# Minibinder mutations against a bacterial FMN reductase-like protein

The target was a bacterial NADPH-dependent FMN reductase-like domain-containing protein.

Target sequence: MKHILAFAGSNSKDSINKQLAVYASRLIDDVTVTILDLNDFELPIYSKDLEAEQGIPANALSFLDHIKKCDGIILSLAENNGAYTAVFKNIFDWLSRAEQKTFLNKPMLLMAAAPGARGGASVLAMAMDRFPRHQAQIIADFSLPFFETNFSDGKITNKELDDALKNKINLFKNAI

Starting binder: GLSKRERQEKFGVIFSQYFSYLRHHSPAEAEAALQELMDAAGLTPEDQAIARRELEDDDDDNEQ

This is the structural model for those sequences.
């Protein structure tokens, strides 16, 4: 049975991107799923000096081990000031020092949800460009604008957006 | 016209697809796709203008 790793690029307790990642993971049949929470992987702010003095933190190695053991990644990125959240960028920096090919050629469904019209368009574009250079195999991507209008009670309520995600999920499942 | 909720439902679909075009195609192709998406959704000229104004607003989605 294939194993899916799902998480949000956010540490918010009520993260809309965690909610979307969890919903997307539930659309895949016949898989096991691990949901990660970035709050469980506290890391100091990356610095070259800290790495040189103390090596790679155990929480970064633990996170990387989850990536090594999965067959596919579902990731939903929160956007902050047109980019990744600080917590996600920091984890990504540490992971890339432990393994430059950070995503280990795992198939990825890459998403973003936002309360506004753009649906995380900037962070999603940034990741679509950067992640393949770290060996992400991005199978499909999806943006969910106007989160509060289009998502409630653990699911997408807009039928057209939901059908679009289900099509992306089907592509992703076929690649894992 | 459309209520705020109805706009966010329709515009959400349109904008999700529009930005997908921007991620995968040229800006010119994305603009053509935006116009086709708005026409296919049956948006009045007024609602099309509102949608374009939404896209021109500051894109600060500081939400986690």
């Amino acid at each position: 049975m294939k194993h899916i790793l799902a998480f949000a690029g956010s540490n918010s307790k009520d993260s809309i991107n965690k909610q979307l990642a969890v919903y997307a993971s539930r659309l895949i049949d016949d898989v096991t799923v691990t949901i990660l929470d970035l709050n469980d992987f506290e890391l100091p702010i990356y610095s070259k000096d800290l790495e040189a003095e103390q090596g790679i933190p155990a929480n970064a190695l633990s996170f990387l081990d989850h990536i090594k053991k999965c067959d596919g990644i579902i990731l939903s990125l929160a956007e902050n000031n047109g980019a990744y959240t600080a917590v996600f960028k920091n984890i990504f920096d540490w992971l890339s020092r432990a393994e430059q090919k950070t995503f280990l050629n795992k198939p990825m469904l890459l998403m973003a949800a936002a309360p506004g019209a753009r649906g995380g368009a900037s962070v999603l574009a940034m990741a679509m460009d950067r992640f393949p250079r770290h060996q992400a195999q991005i199978i499909a991507d999806f943006s969910l604008p106007f989160f509060e209008t289009n998502f409630s009670d653990g699911k997408i309520t807009n039928k057209e957006l939901d059908d679009a995600l289900k099509n992306k999920i089907n592509l992703f499942k076929n690649a894992i | 016209g459309l209520s705020k909720r109805e706009r966010q439902e329709k515009f959400g679909v349109i904008f999700s697809q529009y930005f997908s075009y921007l991620r995968h195609h040229s800006p010119a192709e994305a603009e053509a796709a935006l116009q086709e998406l708005m026409d296919a959704a049956g948006l009045t000229p007024e609602d099309q203008a509102i949608a374009r104004r939404e896209l021109e607003d500051d894109d600060d989605d500081n939400e986690q």

All structures and outcomes here came from a predictive model, and none was measured in a lab.

## 1. V13R and D60E

With V13R and D60E, the binder ranked lower than the starting design, which remained the template. R13 added packing on target L161 and E60 made a backbone hydrogen bond with target G116, while binder E63 came off target P115. These contacts did not clearly explain the drop.

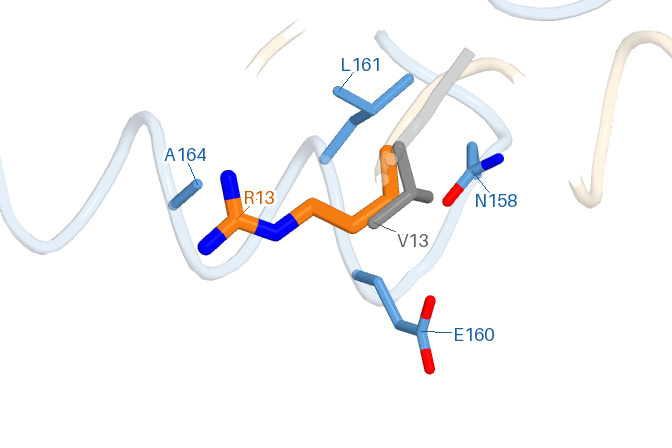
V13R, with the old side chain gray, the new one orange, and target N158, E160 and L161 blue. Dashes in these pictures mark polar contacts in a single prediction; some don't hold up in repeat predictions, and the text doesn't count them.

## 2. Q8E and D60G

Q8E and D60G strengthened predicted binding, and this design became the template. E8 kept the glutamine's contacts with target F146 and T149 and added a backbone hydrogen bond to N150. In the binder's tail, G60 bonded to the backbone of target G116, and D61 to that of target R118, G119 and G120. Glycine's flexibility may have helped the neighboring carboxylate settle against this loop.

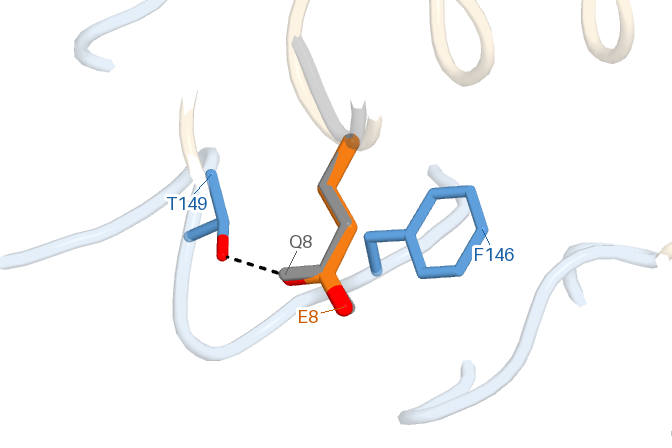
Q8E beside target F146 and T149.

## 3. F15P, R23K and E63A

The combination of F15P, R23K and E63A was inferior to the template by the score. P15 lost the phenylalanine's packing on target A117 and F146, and proline may also have distorted the first helix. K23 lost arginine's salt bridge to target D141, and A63 gave up hydrogen bonds to target S10, S15 and I16. Any of these could have contributed.

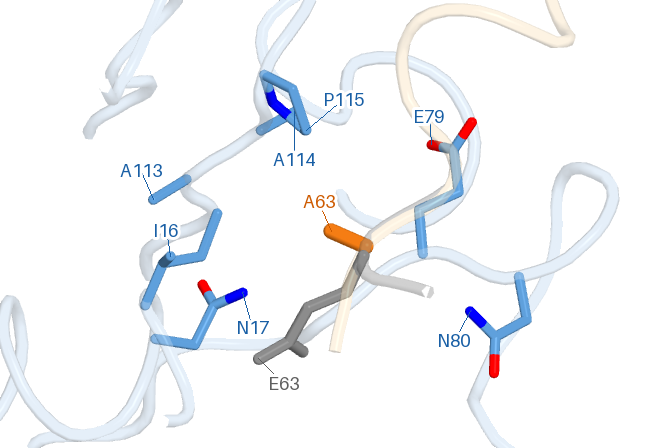
E63A among target I16, E79, N80 and P115.

## 4. G12A and F15L

Predicted binding was weaker with G12A and F15L. The new methyl at position 12 rested on target P145, while L15 held target A117 but lost F146. Crowding at position 12 or the lost aromatic contact might have been responsible.

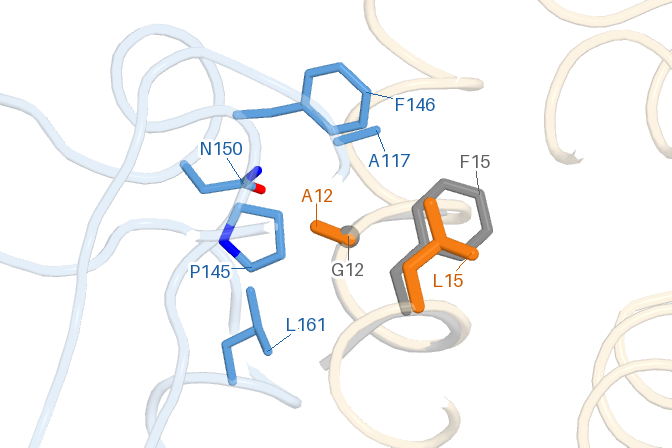
G12A and F15L near target A117, P145 and F146.

## 5. V13L, S16A and F19H

V13L, S16A and F19H together ranked far lower. L13 added packing on target L161, A16 lost serine's hydrogen bond to the target S143 backbone, and H19 still lay against target R118 and A121. A more polar ring may have suited that patch poorly, though it was not tested alone.

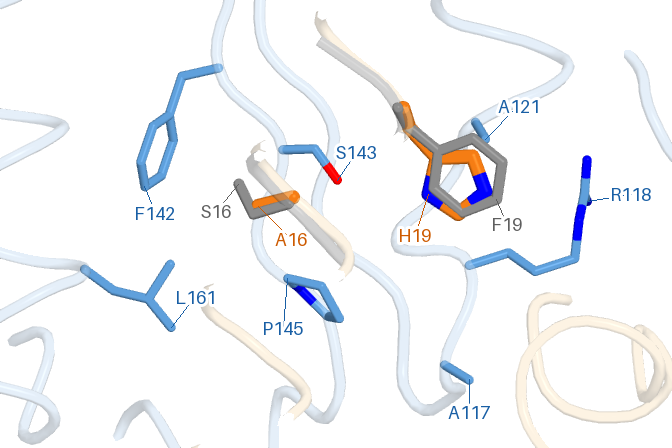
S16A and F19H with target R118, A121, S143 and P145.

## 6. L37M and N62D

L37M and N62D left predicted binding about the same, so the template was kept. Neither residue at position 37 engaged the target consistently. D62 retained a hydrogen bond to the backbone of target N81 but lost the one to its side chain and brought negative charge near target E79, at no evident net cost.

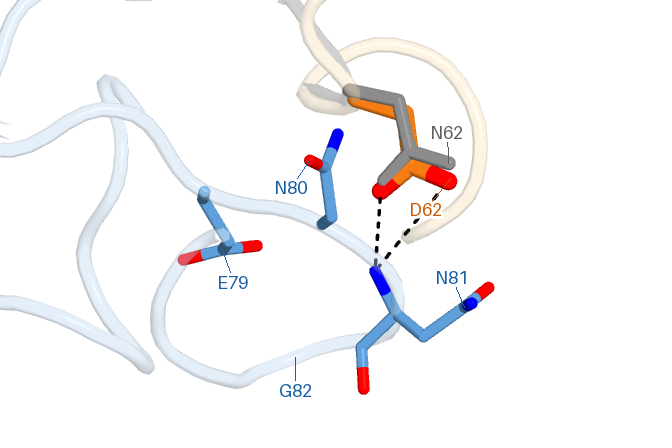
N62D beside target E79, N80 and N81.

## 7. S16V and S20W

A design carrying S16V and S20W ranked about level with the template and was not adopted. V16 replaced the hydrogen bond to target S143 with packing. The bulky W20 found no lasting partner, and binder H24 lost its hydrogen bond to target D141.

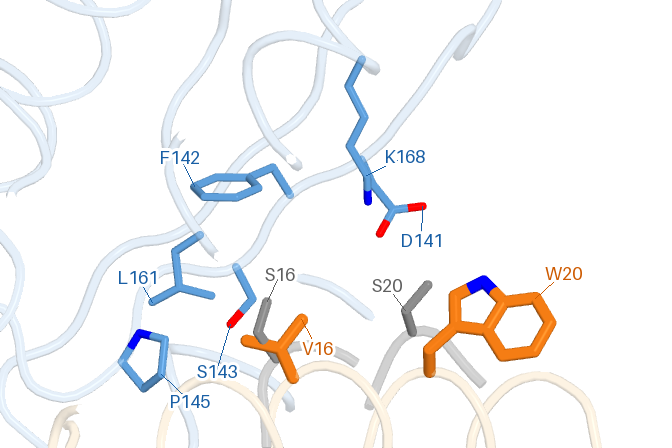
S16V and S20W near target D141, S143, P145 and K168.

## 8. E8Q, E9Q and S16A

E8Q, E9Q and S16A made little difference by the score, and the template stood. Q8 still hydrogen-bonded to target T149, though not N150, and Q9 kept its backbone bond to target N158. A16 again lost the bond to target S143, suggesting that this bond was dispensable and that design 5 suffered more from its other mutations.

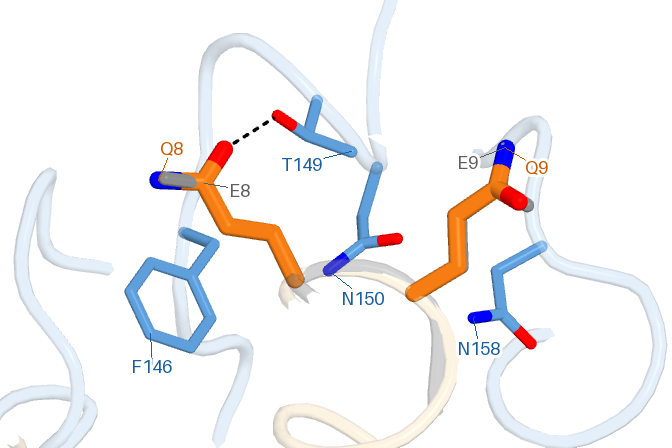
E8Q and E9Q with target F146, T149, N150 and N158.

## 9. S20Q, E54M and D61A

With S20Q, E54M and D61A, predicted binding was essentially unchanged, and none was kept. Q20 hydrogen-bonded to target D141 and K168, which serine had only grazed, while position 54 stayed peripheral. A61 lost the bonds to the target backbone from R118 to G120. A gain on the helix may have offset a loss in the tail.

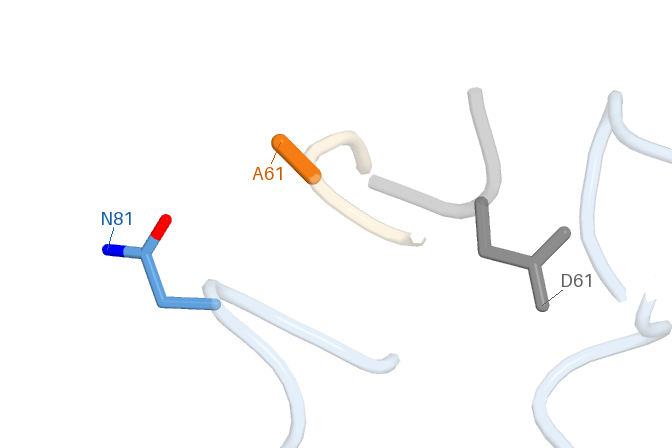
D61A near target N81, with the old binder overlaid on the new pose.

## 10. S20E and L55I

S20E with L55I proved superior by the score and gave the next template. E20 formed a salt bridge with target K168, which plausibly outweighed repulsion from nearby D141. I55 made a backbone hydrogen bond to target R118, which leucine had only brushed. Either mutation could have supplied the gain.

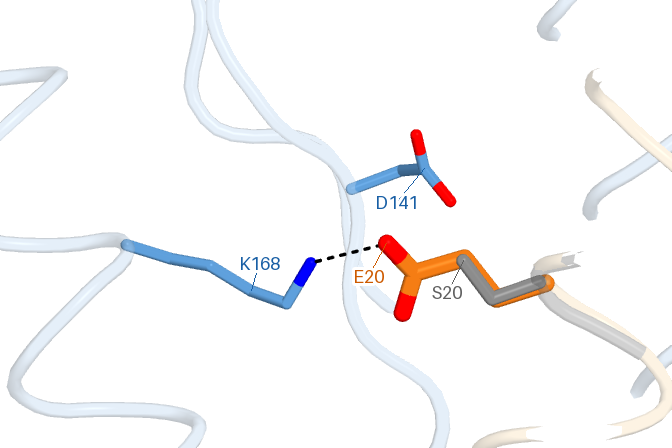
S20E with target D141 and K168.

## 11. E8V, V13R and G60I

Introducing E8V, V13R and G60I made predicted binding far weaker. V8 still lay on target F146 and T149, but its side chain could not hydrogen-bond to the threonine. R13 lost contact with target L161, and I60 lost the backbone bond to target G116, perhaps because a branched residue restricted the tail.

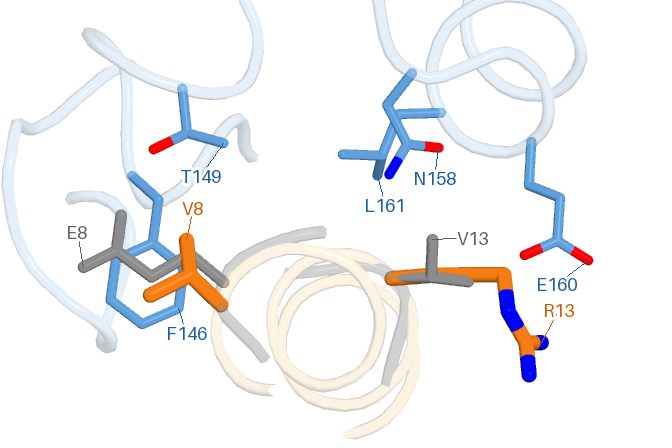
E8V and V13R near target F146, T149, E160 and L161.

## 12. G12A, E20S and N62D

The design with G12A, E20S and N62D ranked lower. A12 pressed on target P145, S20 gave up the salt bridge to target K168, and D62 lost the bond to the target N81 side chain. Since N62D was tolerated in design 6, the other two mutations were likelier causes.

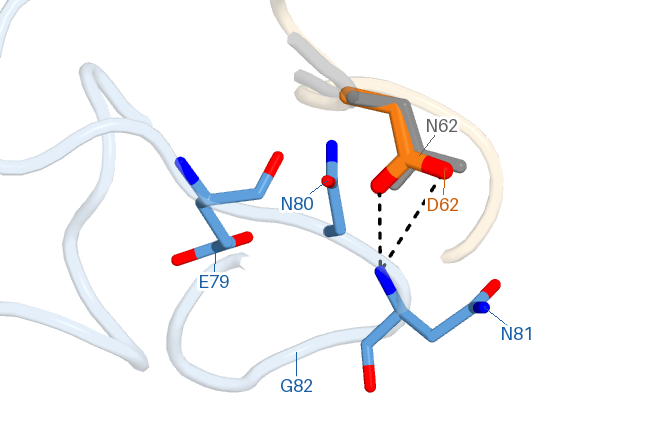
N62D alongside target E79, N80, N81 and G82.

## 13. E8W and H24N

E8W plus H24N was far inferior by the score. Tryptophan preserved packing on target F146 and T149 but not the hydrogen bond to T149. The shorter N24 no longer held target D141. Losing polar anchors at both ends of the helix's binding face may explain the large drop.

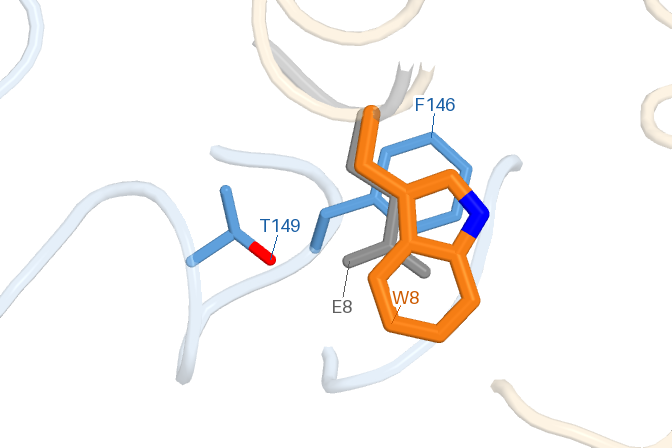
E8W beside target F146 and T149.

## 14. E8F and E20Y

Predicted binding weakened with E8F and E20Y. F8 lacked the hydrogen bond to target T149, and Y20 rested on target D141 in place of the salt bridge to K168. Binder I55 and D61 also lost contacts with target R118. Aromatic packing apparently did not make up for these losses.

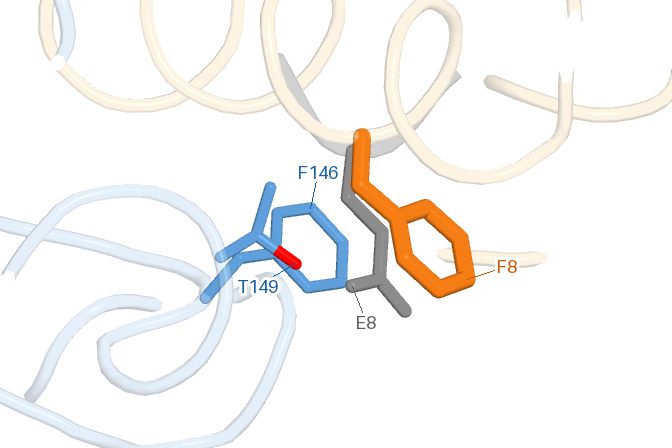
E8F next to target F146 and T149.

## 15. F15L, D59S and D61E

F15L, D59S and D61E ranked higher, and all three entered the template. E61 hydrogen-bonded along the target backbone from G116 to G120, adding A117 and R118 to aspartate's partners. Its extra methylene probably placed the carboxylate better among the loop's amides, although no design isolated it. S59 stayed free of steady contacts, and L15 again kept target A117 without F146, pointing to G12A as the likelier problem in design 4.

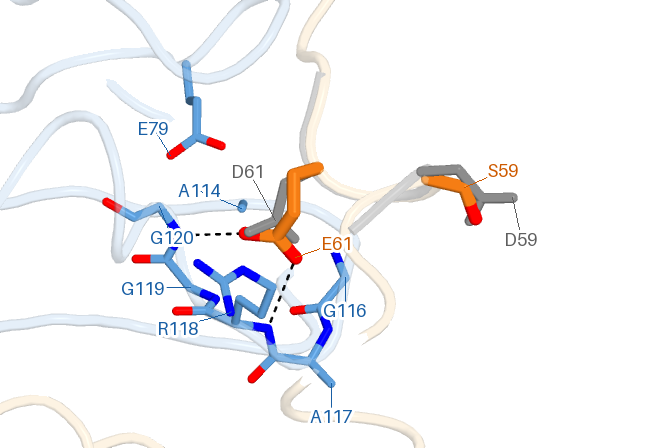
D61E and D59S with target E79, A114 and the G116–G120 loop.

## 16. Y18R and E61D

After Y18R and E61D, predicted binding was far weaker. D61 formed a salt bridge with target R118 but lost all its hydrogen bonds to the loop backbone. Position 18 had no persistent target partner before or after, so the contacts left any effect of Y18R unexplained.

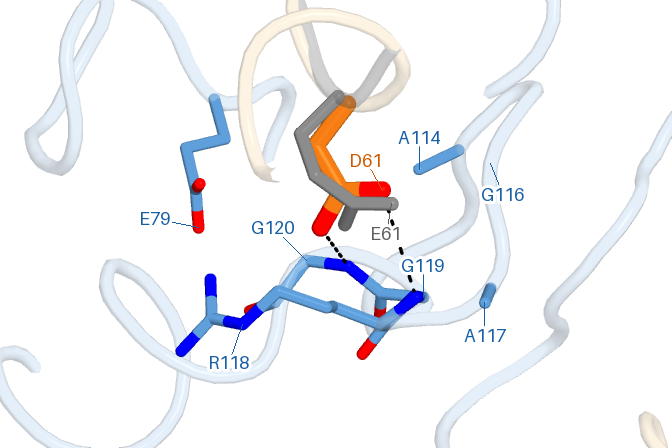
E61D near target E79 and the G116–G120 loop.

## 17. E20S and E61D

Pairing E20S with E61D gave a design inferior by the score. S20 lost the salt bridge to target K168, while D61 bonded to the backbone of target G119 and G120 but no longer G116, A117 or R118. This fitted the idea that glutamate's reach helped, without separating the two positions.

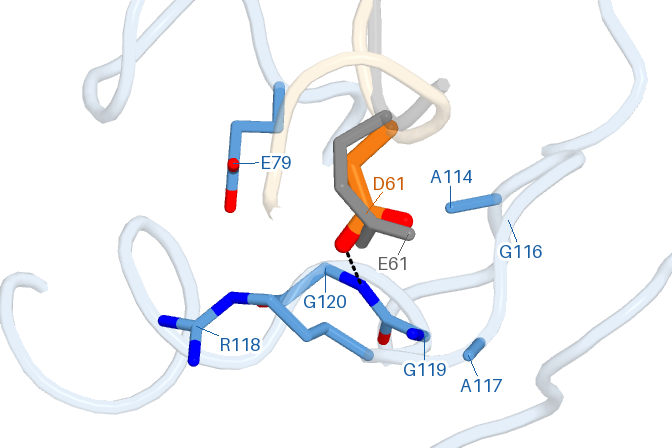
E61D with target A114, R118, G119 and G120.

## 18. L15M, R23H and H24R

L15M, R23H and H24R ranked lower than the template. M15 touched target A117 as leucine had. H23 lost arginine's packing on target L124 and its salt bridge to D141. R24 took over that bridge in place of histidine's hydrogen bond and packing, but this seemingly did not compensate.

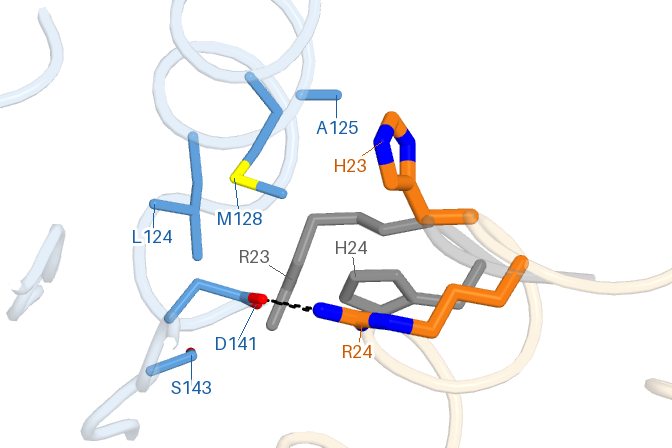
R23H and H24R near target L124, A125 and D141.

## Final design

Design 15 was the best overall and ranked far higher than the start. It carried Q8E, F15L, S20E, L55I, D59S, D60G and D61E.

Final binder: GLSKREREEKFGVILSQYFEYLRHHSPAEAEAALQELMDAAGLTPEDQAIARREIEDDSGENEQ

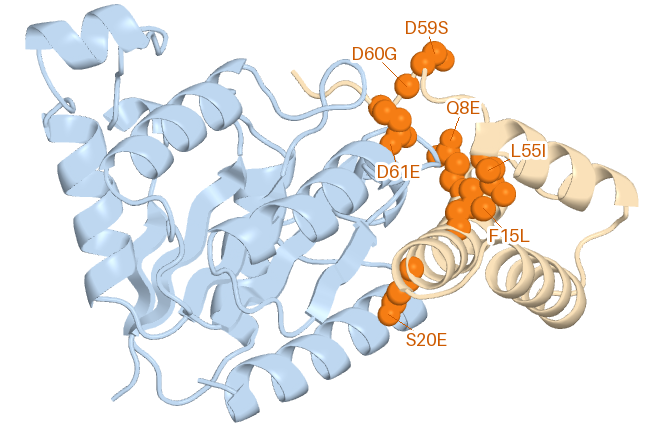
The final complex, with the target pale blue, the binder pale orange and side chains that differ from the start as orange spheres.

## What the predictions favored

On the binder's first helix, the predictions favored a hydrogen-bonding glutamate or glutamine at position 8 for target T149, glutamate at 20 for target K168, and R23 with H24 around target D141. Between these, the best design placed nonpolar V13, L15 and F19 against target E160, A117 and R118/A121, respectively. Position 16 appeared tolerant.

In the tail, they favored glycine at 60 and glutamate at 61 for the target's G116–G120 backbone, with E63 hydrogen-bonding to target S10, S15 and I16.

Because mutations came in groups, the changes to avoid were inferred. Lower-ranked designs included those with hydrophobic residues at 8, alanine at 12, arginine at 13 or 18, proline at 15, histidine at 19, replacements of R23 or H24, larger residues at 60, or a return to serine at 20 or aspartate at 61.